Q: The target is a thiol-disulfide isomerase or thioredoxin from Devosiaceae.

Target sequence: MLRYSTLAFALLTLPIGASAQPTQVDLSTVRVENDRSETTRLDRLIGAKTILHLWATWCRPCREELPELEAFADAYGLEEQLVLVSIDTMSMINIDAFLDDLDVDLPTYRQVKGNVGTALTILGYPSTLVVDVNGAVLFRKQGAVDWGDPDQAAHLLELLSP

Starting binder: GEEEVEAKIQAVMDYIEENMDMPKTKEMLKLAVKSIVINAGVVDDEEEDWTEDQKYIFRRVLQLMKKEFAKWAAEQAEQ

A: All structures and binding outcomes here are a model's predictions, computed rather than measured.

Q: The first variant pairs A7H with A32E. Binder A7, in helix 1, has no steady target contact, while A32, in helix 2, rests against target W58. What happens?

A: It is far inferior to the starting design by the score, and the model cannot place it reliably. A charged glutamate probably fits badly against the tryptophan, though the two mutations are not separated.

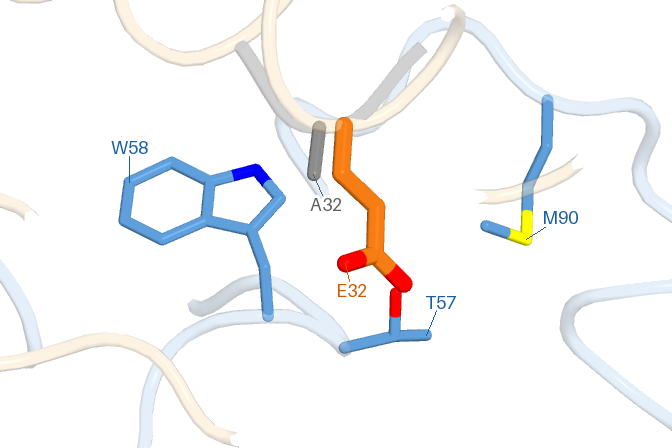
A32E beside target T57, W58 and M90, with the old side chain gray, the new one orange and target residues blue. Here and below, any dashes link polar atoms that lie close in one sampled model; the text goes by what most predictions agree on, which may be fewer bonds.

Q: What about K34Y with I36L, in helix 2? K34 grazes target T89, and I36 leans on target W58.

A: The pair is computed to be strongly unfavorable, with no dependable binding geometry. Either the bulky tyrosine or leucine's different branching could spoil the fit.

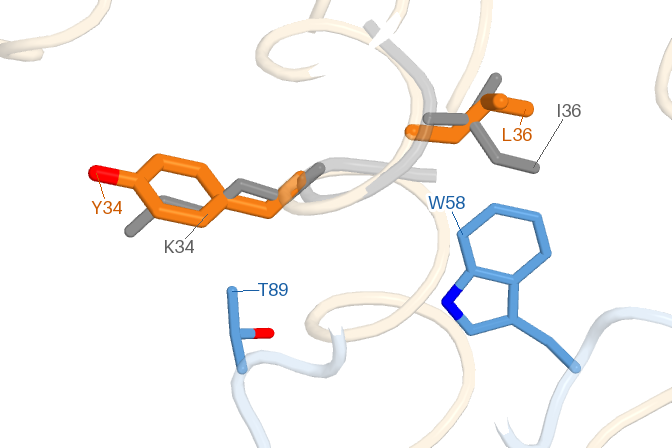
I36L and K34Y with target W58 and T89.

Q: Binder S35 hydrogen-bonds to target W58 and the I87 backbone, and lies against W58 and D88. How does S35A fare?

A: By the score it is far inferior, and no convincing complex emerges. Alanine lacks only the hydroxyl, which suggests that those hydrogen bonds anchor the helix.

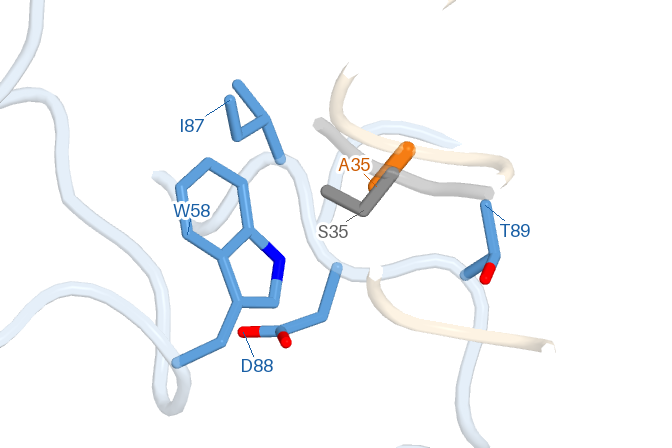
S35A among target W58, I87, D88 and T89.

Q: And S35L, which puts a larger, hydrophobic side chain among the same neighbors?

A: It is computed to be very unfavorable, again without a reliable pose. Leucine cannot replace the hydroxyl's bonds and may also crowd the site.

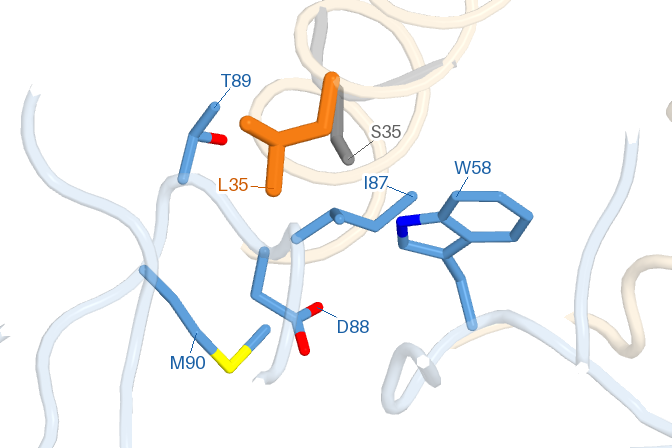
S35L laid onto the earlier design's pose, with target W58, I87, D88, T89 and M90.

Q: What does A32P do to the binder alanine that touches target W58?

A: The variant is far inferior by the score, and its placement is uncertain. Proline lacks the amide hydrogen that a helix uses, so it may distort helix 2.

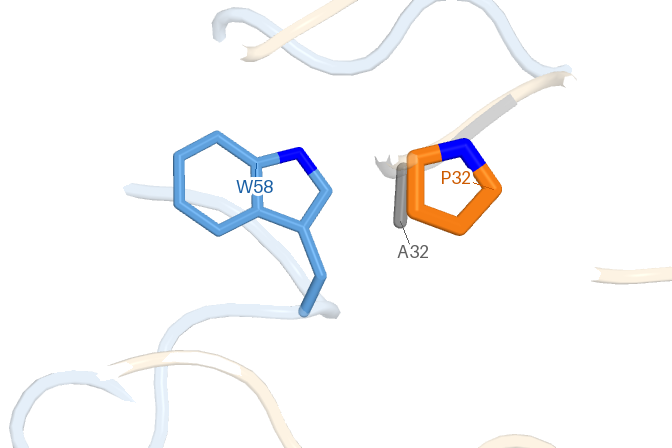
A32P next to target W58.

Q: Binder N19, in helix 1, shares a backbone-to-backbone hydrogen bond with target R60. What comes of N19M?

A: It is superior by the score and becomes the incumbent. M19 keeps the backbone bond and adds contact with target P61. A flexible, nonpolar side chain plausibly suits the proline ring better than a polar amide does.

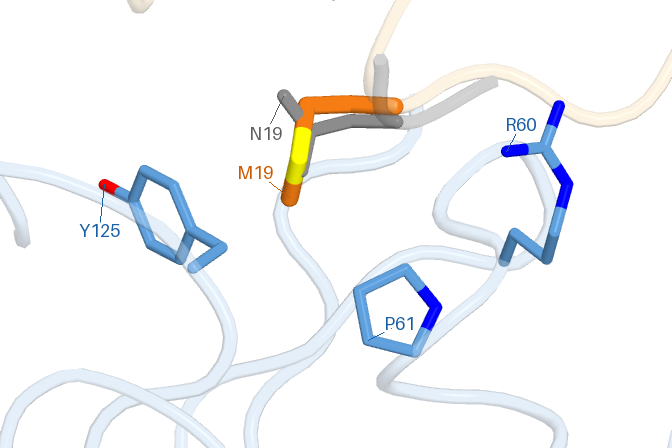
N19M with target R60, P61 and Y125.

Q: Next come Y15Q and E17Q, in helix 1. Y15 sits against target W58, and E17 just brushes target R60.

A: Together they are computed to be highly unfavorable. Neither glutamine holds a target contact. Binder E18 loses its backbone hydrogen bond to target R60, and binder K24 its salt bridge to target D101. Binder M19 gains packing against target W58, C59 and Y125, evidently without compensating. Losing the aromatic ring is the likelier cause, though it is not isolated.

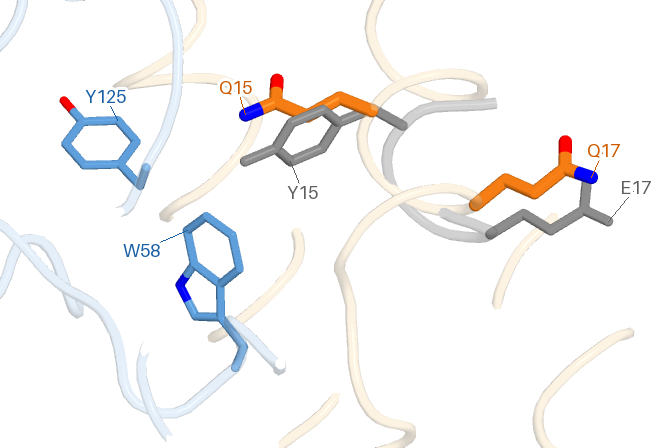
Y15Q and E17Q with target W58 and Y125.

Q: How about K30R with L31E, in helix 2? K30 has no lasting target contact. L31 touches target M90, and its backbone hydrogen-bonds to target T89.

A: This variant is computed to be favorable, so both mutations join N19M in the incumbent. The pose shifts, and E31 keeps the leucine's contacts while adding a hydrogen bond to T89. Glutamate may suit this spot because its carbon stem can meet the methionine while its tip bonds to the threonine. R30 still has no steady partner, but a contribution cannot be excluded.

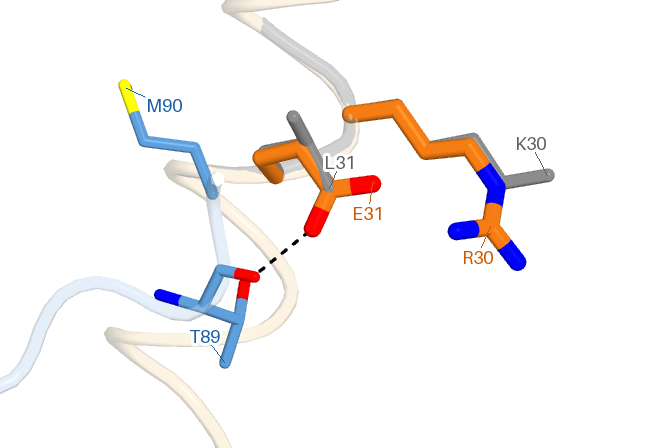
L31E and K30R near target T89 and M90, with the old binder laid onto the new pose.

Q: Binder E17 now contacts target L2, and E46, in a binder loop, forms a salt bridge with target K113. What do E17R and E46P give?

A: A variant inferior to the incumbent by the score. R17 only skims target R60, P46 holds no contact, and the pose moves, with binder D45 losing its hydrogen bond to target N115. Removing a charge and stiffening the loop may be responsible, although arginine could share the blame.

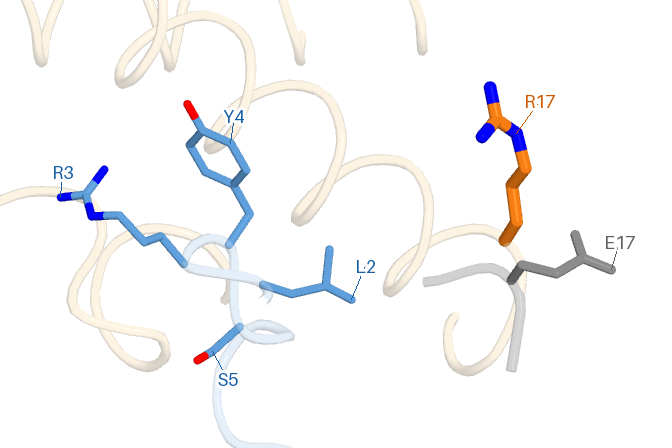
E17R with target L2, R3, Y4 and S5.

Q: A32 still lies against target W58. How does A32P behave in this incumbent?

A: Once more it is computed to be strongly unfavorable. Here P32 does touch W58, but binder S35 loses its packing against target D88, consistent with a disturbance one helical turn along.

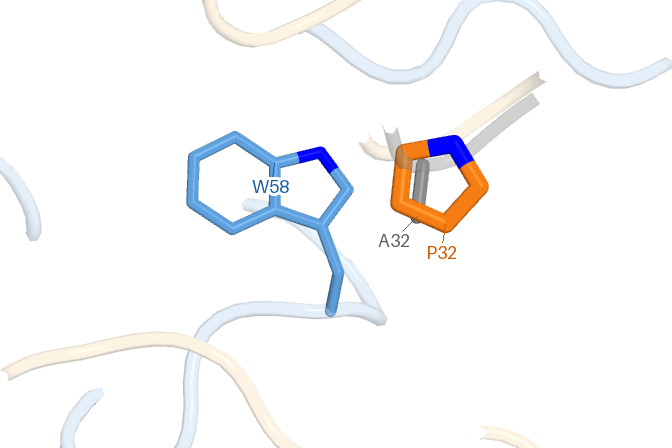
A32P against target W58.

Q: E46D shortens the binder acid that pairs with target K113. What is the result?

A: It is about level by the score, and the incumbent stays. D46 retains the salt bridge, so either length of acid seems to serve.

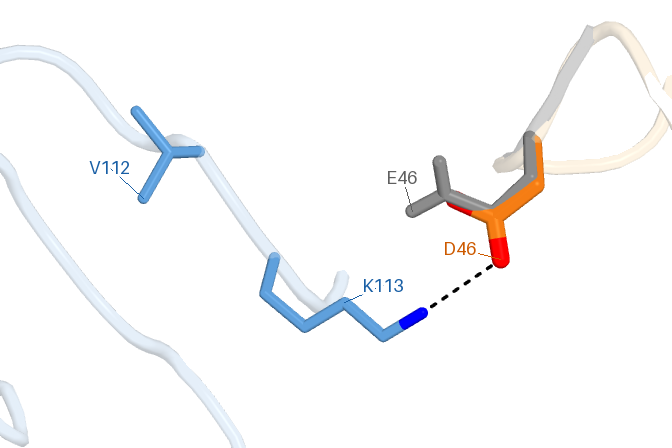
E46D beside target V112 and K113.

Q: What of M20F with K66E? M20, in the loop after helix 1, touches target W58 and makes a backbone hydrogen bond to target R60. K66, in helix 3, has no steady target partner.

A: The variant is superior by the score, and both mutations are carried forward. F20 preserves both interactions, and binder M19 now also meets target W58 and C59. A rigid aromatic ring may settle this stretch around the tryptophan. E66 stays out of contact, making F20 the more plausible contributor, though neither is tested alone.

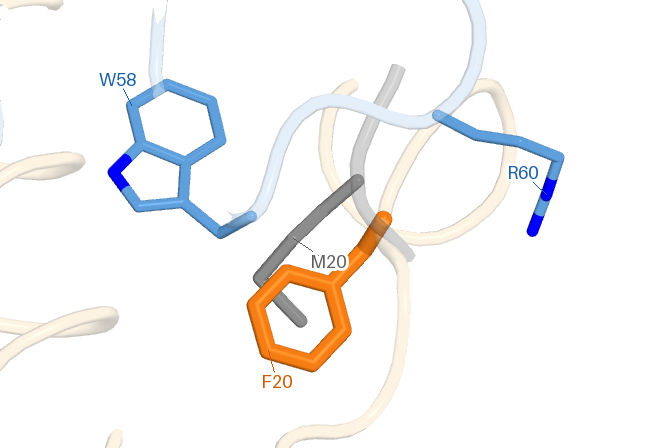
M20F with target W58 and R60.

Q: And D14V with E68D? D14, in helix 1, lightly brushes target L2, Y4 and S5, while E68, in helix 3, holds no contact.

A: The pair is computed to be roughly neutral and is not kept. V14 nestles against target Y4 and F9, and D68 grazes target M1. The added packing brings no evident gain, which the contacts do not explain.

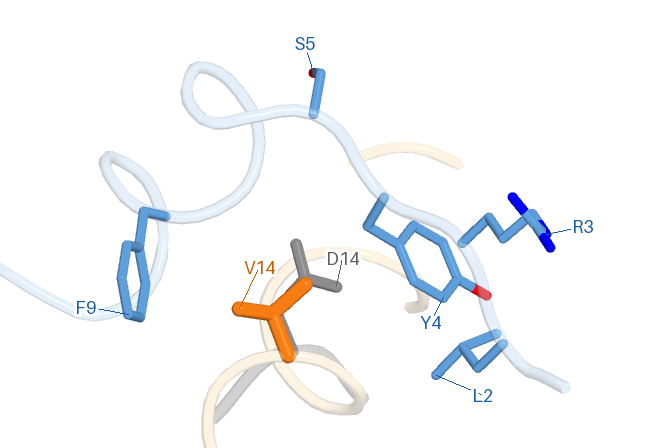
D14V among target L2, R3, Y4, S5 and F9.

Q: What does E68Q do alone, at that noncontacting binder position?

A: The score is essentially unchanged, and so the incumbent stands. Q68 does not engage the target either, so this charge probably matters little.

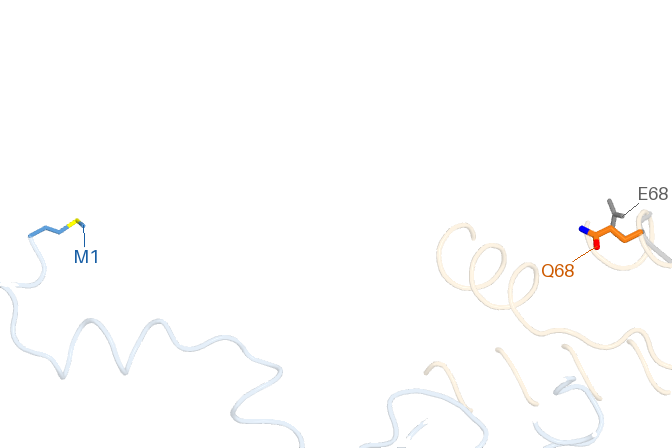
E68Q with target M1.

Q: Binder F20 and I36 both press against target W58, and the F20 backbone bonds to target R60. How do F20L and I36L turn out?

A: They are computed to be unfavorable. L36 still reaches W58, but L20 keeps only the backbone bond. Binder M19 loses target W58 and C59, and binder N39 loses its hydrogen bond to the target I87 backbone. Leucine at 20 may lack the reach of methionine or phenylalanine. However, I36L also appears in an earlier losing pair, so either could be responsible.

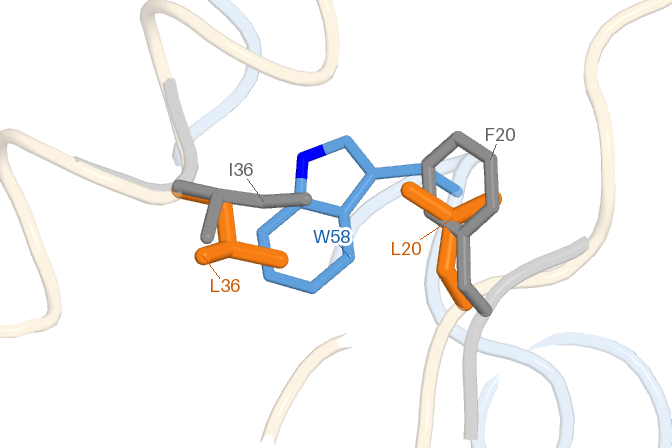
F20L and I36L around target W58.

Q: Consider D14N with E17S. Binder D14 skims target L2, Y4 and S5, and E17 now rests on target M1.

A: By the score this is a near tie, and the incumbent remains. Neither new residue keeps a steady contact, suggesting that these contacts with the target's N-terminus are dispensable.

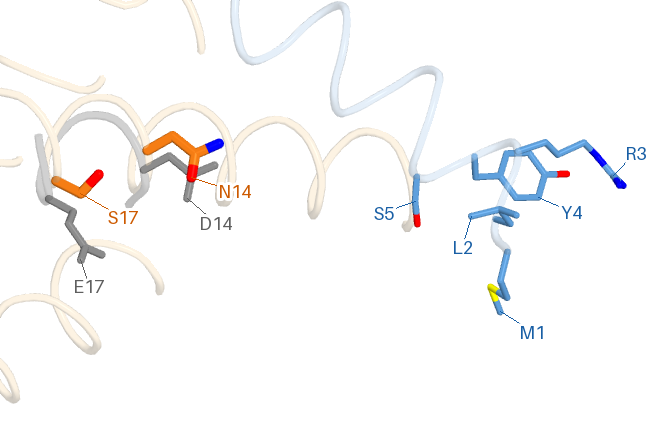
D14N and E17S with target M1, L2, R3, Y4 and S5.

Q: What about Y15K with I38V? Y15 contacts target W58, and I38, in helix 2, only just reaches target T89 and N115.

A: That variant is inferior by the score. K15 leaves W58 and merely brushes target L123, while V38 grazes only N115. Binder N39 again loses its bond to the target I87 backbone. As with glutamine, a polar chain at 15 seems a poor substitute for the ring, though valine may contribute.

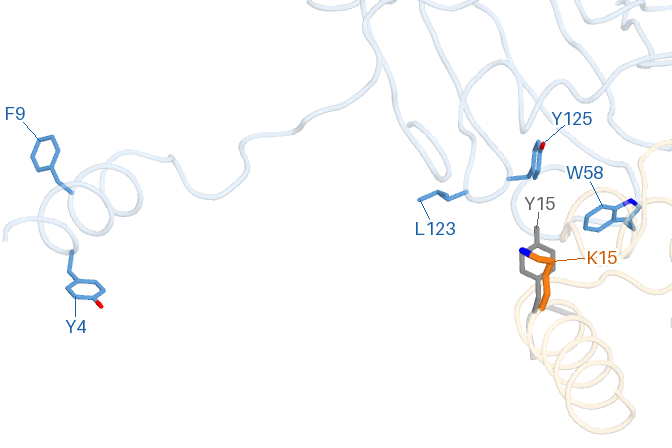
Y15K with target Y4, F9, W58, L123 and Y125.

Q: A32M lengthens the binder side chain lying against target W58. What follows?

A: It is computed to be very unfavorable. M32 touches target T57 and M90 as well as W58, but binder M19 loses its own contact with W58. Extra bulk probably disrupts the close fit around the tryptophan, which could also apply to glutamate here.

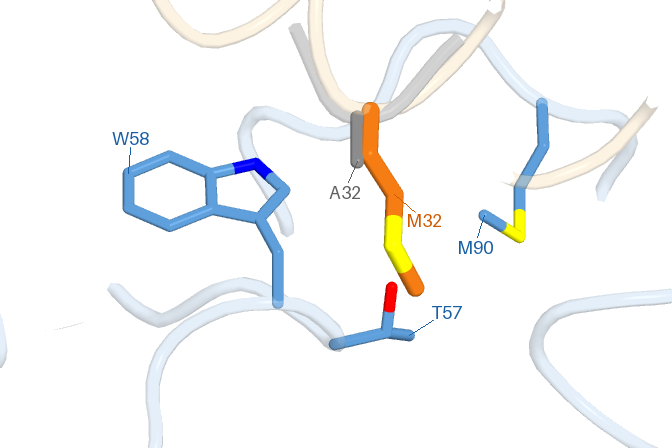
A32M beside target T57, W58 and M90.

Q: Which design is best overall?

A: The incumbent carrying N19M, M20F, K30R, L31E and K66E. It is far superior to the start by the score, and its interface is predicted with confidence.

Final binder: GEEEVEAKIQAVMDYIEEMFDMPKTKEMLREAVKSIVINAGVVDDEEEDWTEDQKYIFRRVLQLMEKEFAKWAAEQAEQ

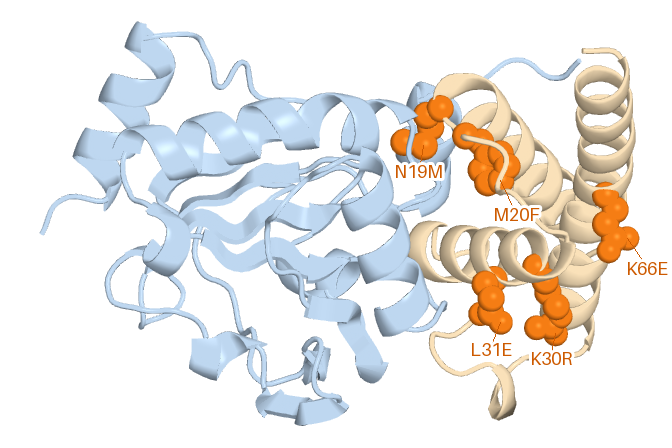
The whole final complex, with the target pale blue, the binder pale orange and side chains that differ from the start as orange spheres.

Q: What does this target want from a binder?

A: The predictions favor a snug enclosure of target W58 by binder positions 15, 19, 20, 32, 35 and 36. Single mutations give the clearest evidence: a small alanine at 32, a hydrogen-bonding serine at 35, and a nonpolar methionine at 19 that also reaches target P61. Paired mutations suggest aromatic rings at 15 and 20, isoleucine at 36, and glutamate at 31 facing target T89.

Around that core, the modelled binder holds target R60 through the backbone of residues 18 to 20, and binder D21 forms salt bridges with target R60 and R63. Binder N39 bonds to target I87 and Q111, and binder D45 to target N115, although D21, N39 and D45 are never varied.

The predictions argue against bulk or proline at 32, removal of the hydroxyl at 35 and, less certainly, flexible polar chains at 15 or proline in place of an acid at 46. Extra contact with the target's N-terminus shows no predicted benefit.